Interviewer: The target is a glutaredoxin from Clostridiales Family XVII. Incertae Sedis, possibly a single domain of it.

Target sequence: MGEVVVATSPWCHTCPATIRQWKDLANQYGFTVREVDVGTLEGRELAVKLYIRSVPSTIINNQVVHVGVIDRQTALDLLKKHGIIAS

Starting nanobody: QVQLVESGGGVVQPGRSLRLSCAASGFTENVRAMGWYRQAPGKQRELVASISIRDGSTNYADSVKGRFTISRDNSKNTMYLQMNSLKPEDTAVYYCARADGPDYYSVFYKTYWGQGTQVTVSS

Structure prediction before any mutation:
Amino acid sequence: MGEVVVATSPWCHTCPATIRQWKDLANQYGFTVREVDVGTLEGRELAVKLYIRSVPSTIINNQVVHVGVIDRQTALDLLKKHGIIAS
Amino acid sequence: QVQLVESGGGVVQPGRSLRLSCAASGFTENVRAMGWYRQAPGKQRELVASISIRDGSTNYADSVKGRFTISRDNSKNTMYLQMNSLKPEDTAVYYCARADGPDYYSVFYKTYWGQGTQVTVSS
Repeated sequence: MGEVVVATSPWCHTCPATIRQWKDLANQYGFTVREVDVGTLEGRELAVKLYIRSVPSTIINNQVVHVGVIDRQTALDLLKKHGIIAS
Repeated sequence: QVQLVESGGGVVQPGRSLRLSCAASGFTENVRAMGWYRQAPGKQRELVASISIRDGSTNYADSVKGRFTISRDNSKNTMYLQMNSLKPEDTAVYYCARADGPDYYSVFYKTYWGQGTQVTVSS
């Protein structure tokens, strides 16, 4: 089962809508979404490892695939490109 | 020195209201947001509400939407949390918080915390 990780922070006013978008898609297409708060130990380690400098950031297969707010079509294109859902 | 001092906590019956205040000092130009967190015994601290310094936009935890309102009085450098229709599950220590960072989306932010104020909702 594929996983999309979204790096967020509590102070990011666009992060809640971004997470809702990914969660809606996950429910529709059958993958998982994990939100990682960059203020936590795990989130800071992830940000160092993947060179994440801003939120929201979208991660698939341990690679940052998108930075910033994402629209539905771009999210679908990324899911297809990275093998999370069928082309 | 950044200092945050909460007030307004207490013991109230379900369905009642409380208003929390947070007096902030030690302003810097890197302030990006202020907010309220809460922590119940045995649980992790969670964001309740935040307000952006840029434009006053707000975010709320789903569990408090429609019941709680965050606001700010710039003239007094004071932030408020109006808590209506309180439920027993709102029982927690409430912390005022302030986020400083180079911009509004950076992962490189520092959070300053107040001492916390107890809110208890029970019969």

Which site are we discussing?

Designer: Mostly target loops, Ser9 to His13, Val38 to Gly39 and Ile52 to Val55, plus helical Thr14, Pro16 and Arg44, and Asp37 on a strand. Every structure and binding effect here is computed rather than measured. Each mutant is built on and compared with the best design so far, the reference.

Interviewer: What does S57L do in CDR2?

Designer: It ranks about level with the start, which stays the reference. Neither has a reliable pose, so there are no contacts to compare.

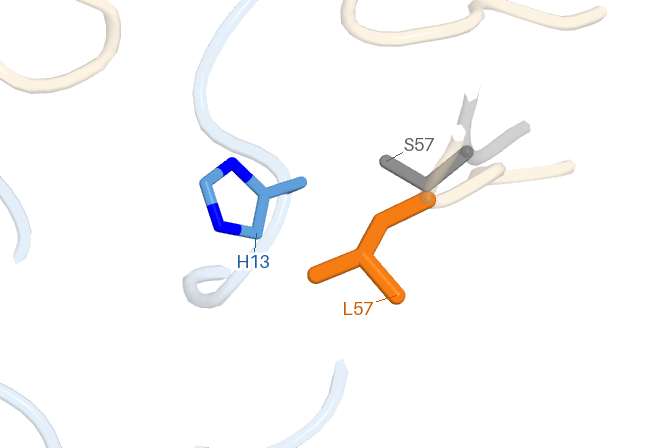
S57L, with the old side chain in gray, the new in orange and target His13 in blue. Dashes in these pictures mark polar contacts in a single prediction; the text follows the consensus of the predictions, so the two can differ.

Interviewer: And A97L, Y104F and F108R in CDR3?

Designer: They are predicted to be harmless, but bring no gain and are dropped. The nanobody's placement remains uncertain.

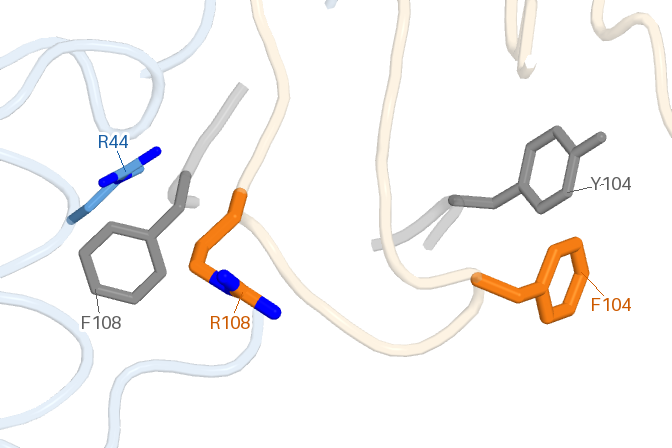
F108R and Y104F with target Arg44, the old binder overlaid on the new pose.

Interviewer: What about G35R in CDR1?

Designer: That mutant ranks lower. A long, charged side chain may be hard to fit where glycine sits, but no dependable pose supports that guess.

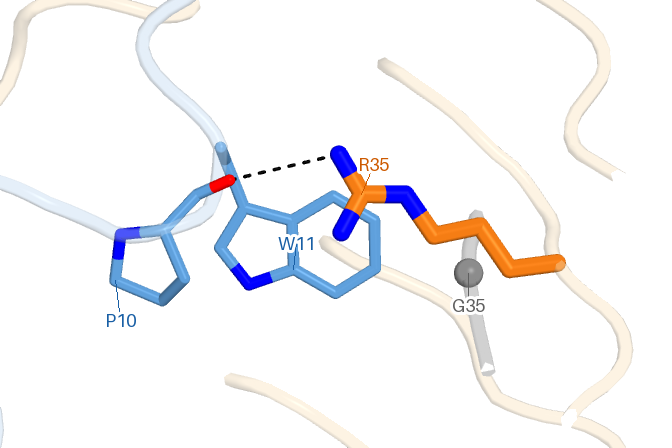
G35R with target Pro10 and Trp11.

Interviewer: How does Y104S fare in CDR3?

Designer: It is more likely to bind, by the model, and becomes the reference. A credible pose appears, with the new serine grazing target Trp11 and Cys12. Since it contributes so little contact, removing the bulky ring may be what lets the loop settle.

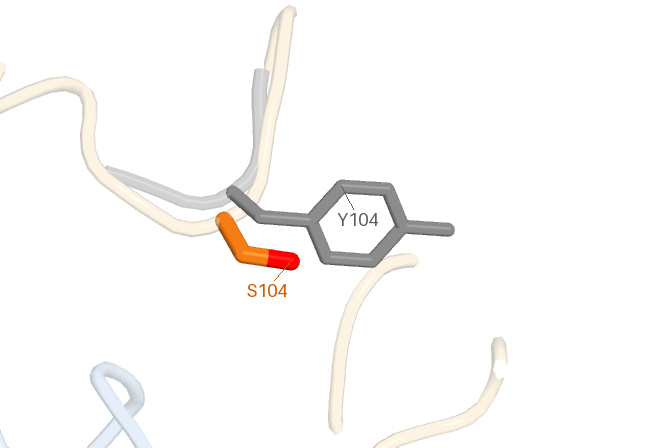
Y104S, with no target residue near enough to be drawn.

Interviewer: Along that loop, what of Y105M, S106G and Y109F?

Designer: Together they are predicted to be very harmful, and the pose becomes unreliable. In the reference, binder Tyr105 rests against target Cys12, His13 and Thr14, hydrogen-bonds to His13 and pairs its backbone with that of Val55. Binder Ser106 skims target Arg53 and Ser54, while binder Tyr109 leans on target Trp11. Any of the mutations could be responsible.

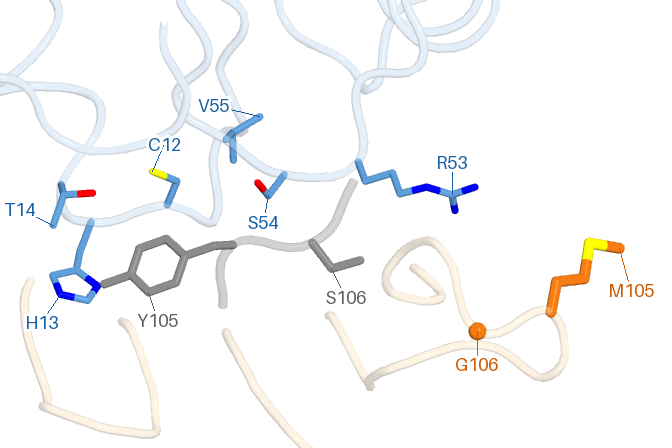
Y105M and S106G overlaid on the earlier pose, with target Cys12 to Thr14 and Arg53 to Val55.

Interviewer: And Y109A alone?

Designer: It ranks far lower, with no trustworthy pose. Alanine removes the ring that lies against target Trp11, suggesting that this aromatic packing matters.

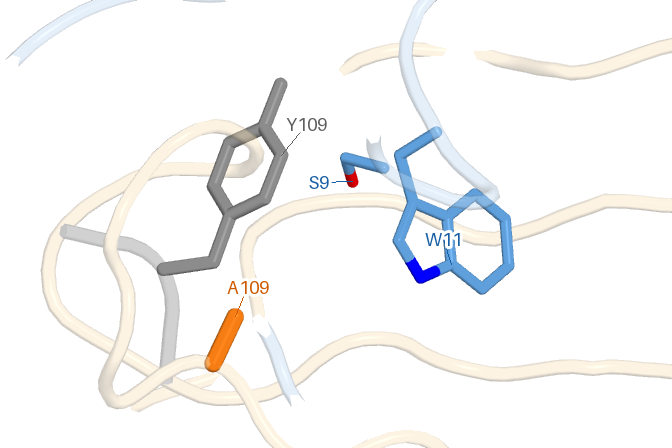
Y109A with target Ser9 and Trp11.

Interviewer: What happens with G35N and Y105F?

Designer: The mutant is much less likely to bind, by the model, and loses its defined placement. Binder Gly35 sits just within reach of target Trp11, so asparagine might crowd it. Phenylalanine lacks the hydroxyl that probably bonds to target His13. The two effects cannot be separated.

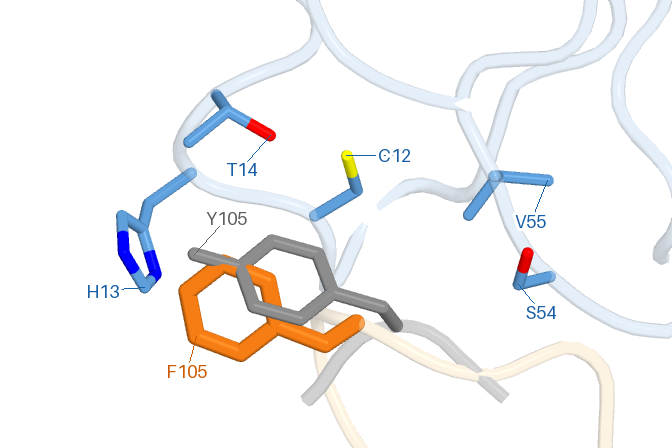
Y105F with target Cys12, His13, Thr14, Ser54 and Val55.

Interviewer: Suppose Y105F comes with S106G and V107A?

Designer: That ranks lower, again without a clear pose. Binder Val107 nestles among target Val38, Ile52, Arg53 and Ser54, with a backbone-to-backbone hydrogen bond to Arg53. Alanine would fill less of that partly hydrophobic patch, and glycine could loosen the loop, though no single cause is isolated.

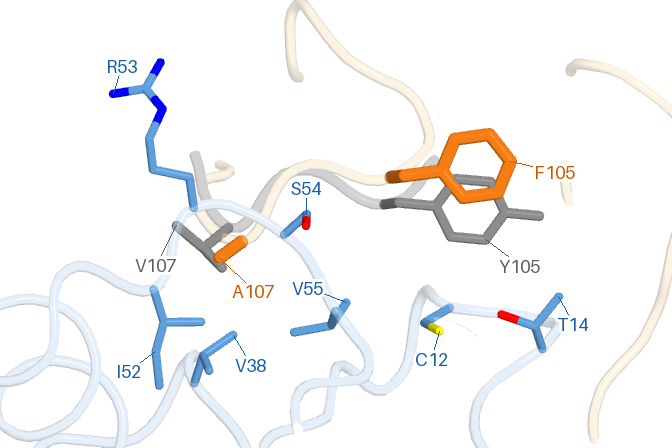
V107A and Y105F with target Cys12, Thr14, Val38 and Ile52 to Val55.

Interviewer: What does A99E do in CDR3?

Designer: It is predicted to be strongly harmful. The alanine contacts target Trp11, and with glutamate no convincing pose remains. A charged group plausibly suits that largely nonpolar ring poorly.

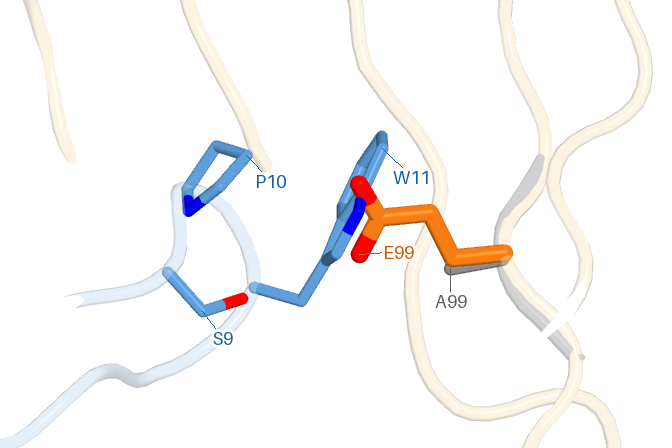
A99E overlaid on the earlier pose, with target Ser9, Pro10 and Trp11.

Interviewer: And A33W in CDR1?

Designer: It ranks far lower. This alanine also lies against target Trp11, and the mutant cannot be placed reliably. There is probably too little room for a second tryptophan.

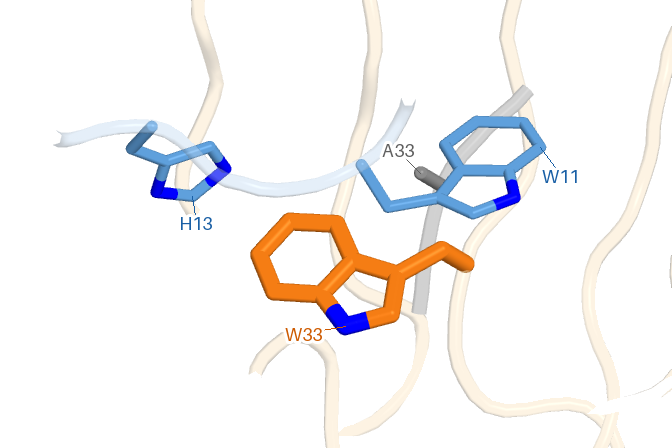
A33W with target Trp11 and His13.

Interviewer: How about S106L?

Designer: By the model, it is less likely to bind. The serine only brushes target Arg53 and Ser54, yet leucine leaves the pose uncertain. Perhaps a small residue suits this spot between two backbone-bonded neighbours.

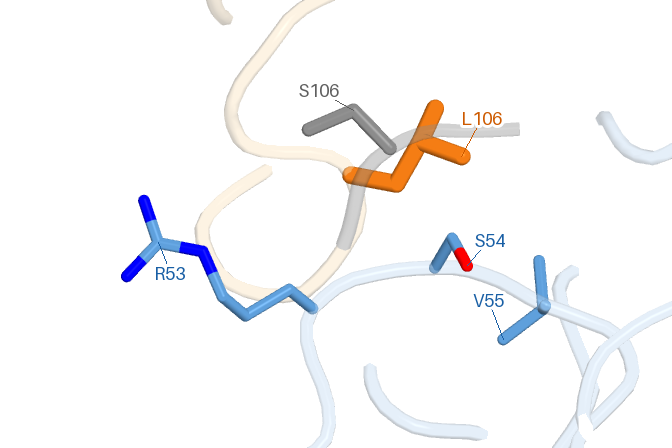
S106L with target Arg53, Ser54 and Val55.

Interviewer: What comes of S57Y with A99P?

Designer: The pair ranks far higher and joins Y104S in the reference. Binder Tyr57 lies against target His13, which serine scarcely reaches, and binder Pro99 keeps alanine's contact with target Trp11. The tyrosine may add useful ring packing while proline stiffens CDR3, but neither earns the credit alone.

Elsewhere, binder Tyr37 loses its packing with target Pro10, as does binder Ser50 with target Trp11. Binder Lys65 is also no longer close to target Arg20, which may ease repulsion.

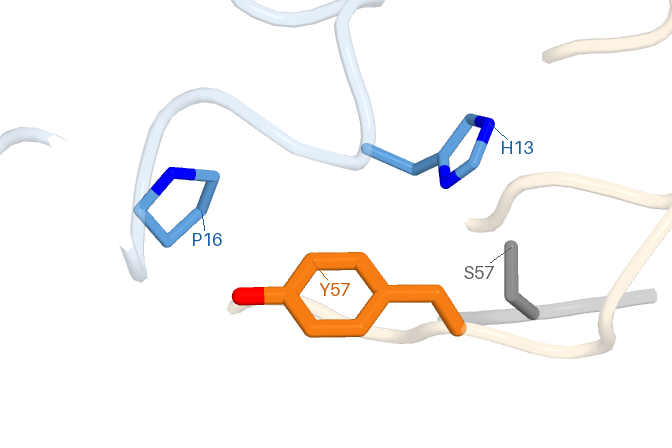
S57Y with target His13 and Pro16.

Interviewer: What about S106D?

Designer: It is predicted to be very harmful. Serine's light contact with target Arg53 and Ser54 gives way to an unresolved pose. Aspartate might be expected to pair with the arginine, but a nearby opposite charge guarantees nothing. Like leucine, it may disturb the loop's fit.

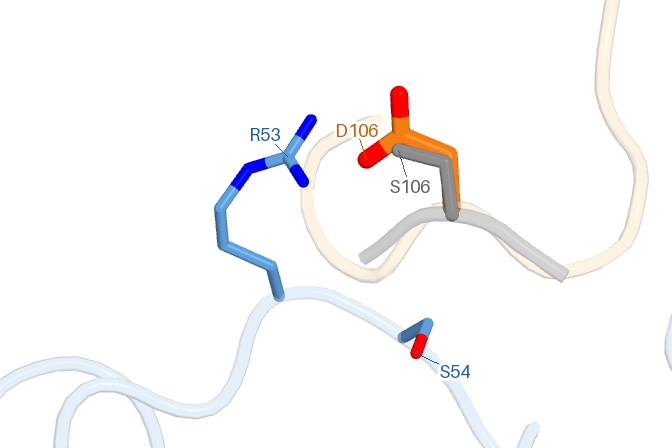
S106D with target Arg53 and Ser54.

Interviewer: And R32H in CDR1, with R98S and F108Y in CDR3?

Designer: These are predicted to be helpful, and all enter the reference. Binder position 32 makes no lasting contact either way, while position 98 gains a faint one with target Trp11. Binder Tyr108 rests on target Arg53 as phenylalanine does, and binder Tyr109 loses contact with target Val38. These contacts hardly explain the gain, though shedding two positive charges could suit a site bearing arginines.

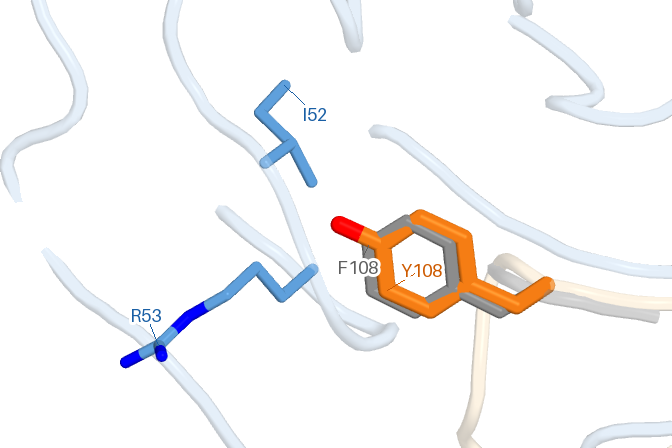
F108Y with target Ile52 and Arg53.

Interviewer: How do S98T, Y105F and S106G fare?

Designer: That mutant is far less likely to bind, by the model, and has no settled pose. It adds a methyl near target Trp11, removes the likely hydrogen-bond partner of target His13 and may make the loop floppier. Every mutant altering binder Tyr105 loses ground, but always alongside other mutations.

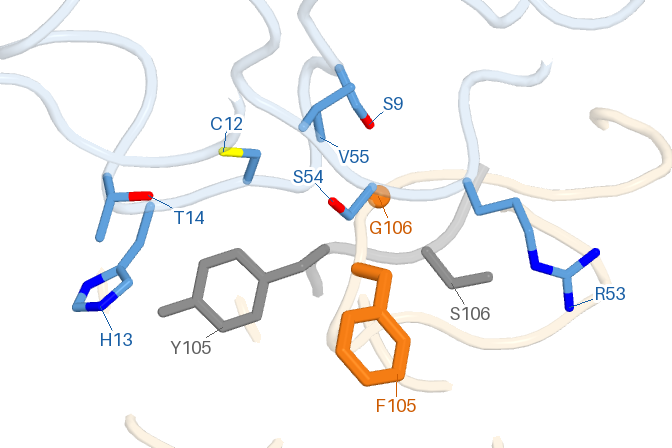
Y105F and S106G with target Ser9, Cys12 to Thr14 and Arg53 to Val55.

Interviewer: What of S50T in CDR2 with Y109I?

Designer: They rank far lower, although a pose survives. In this reference, binder Ser50 again touches target Trp11 and hydrogen-bonds to the backbone of target Pro10. Threonine keeps only the packing. Binder Ile109 gives up tyrosine's contact with target Trp11 and gains a backbone hydrogen bond to target Arg44, which apparently does not compensate. Either mutation could carry the cost.

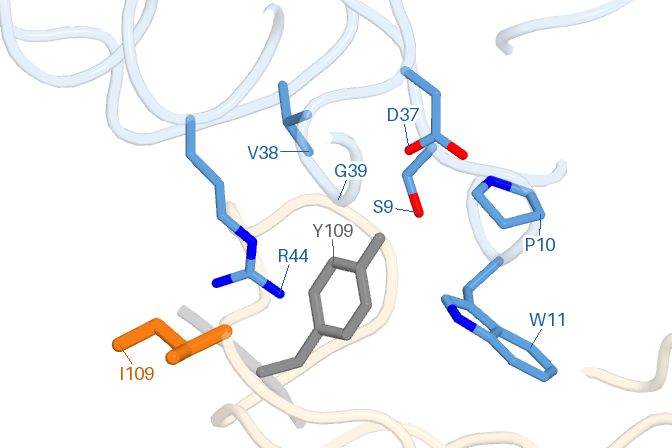
Y109I with target Ser9 to Trp11, Asp37 to Gly39 and Arg44.

Interviewer: And the reversal Y108F?

Designer: It is predicted to be harmless, ranking about the same, so the reference keeps tyrosine. Both rings lie against target Arg53. The hydroxyl seems dispensable, which points to R32H, R98S or both for the earlier gain.

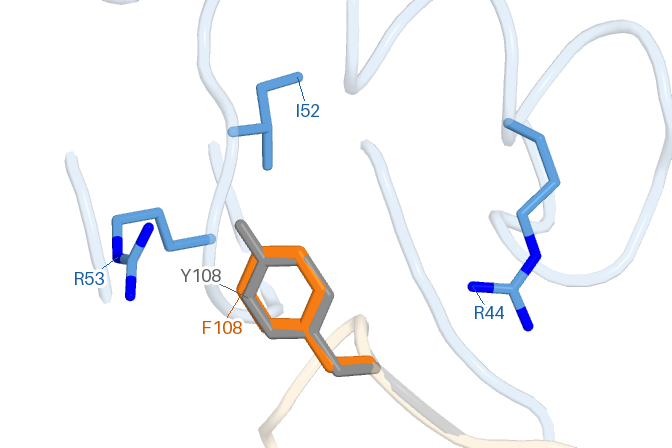
Y108F with target Arg44, Ile52 and Arg53.

Interviewer: Which design is best overall?

Designer: The one carrying R32H, S57Y, R98S, A99P, Y104S and F108Y. It ranks far higher than the start, with moderate confidence in its predicted interface.

Its sequence: QVQLVESGGGVVQPGRSLRLSCAASGFTENVHAMGWYRQAPGKQRELVASISIRDGYTNYADSVKGRFTISRDNSKNTMYLQMNSLKPEDTAVYYCASPDGPDSYSVYYKTYWGQGTQVTVSS

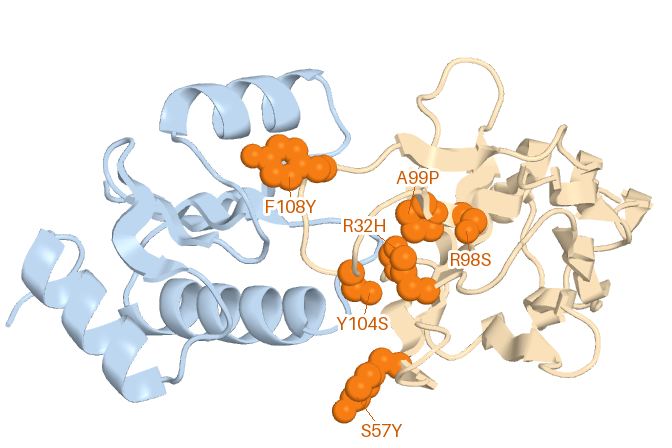
The whole final complex, with the target pale blue, the binder pale orange and side chains that differ from the start as orange spheres.

Interviewer: What does this target want from a binder?

Designer: The predictions favor surrounding target Trp11 with compact binder residues, Ala33, Ser50, Ala97 and Pro99, and the rings of Tyr109 and framework Tyr37. Target Pro10 takes packing from binder Leu47 and a hydrogen bond from binder Ser50. Target His13 is met by rings and polar partners: binder Tyr57, Tyr105 and Asp55.

Along target Ile52 to Val55, they favor backbone pairing through binder Tyr105 and hydrophobic Val107, with an aromatic ring at binder position 108 against target Arg53. On the binder, they also favor small serines at 104 and 106, and disfavor bulk at 33 or 35, acidic side chains at 99 or 106, and losing the ring at 109.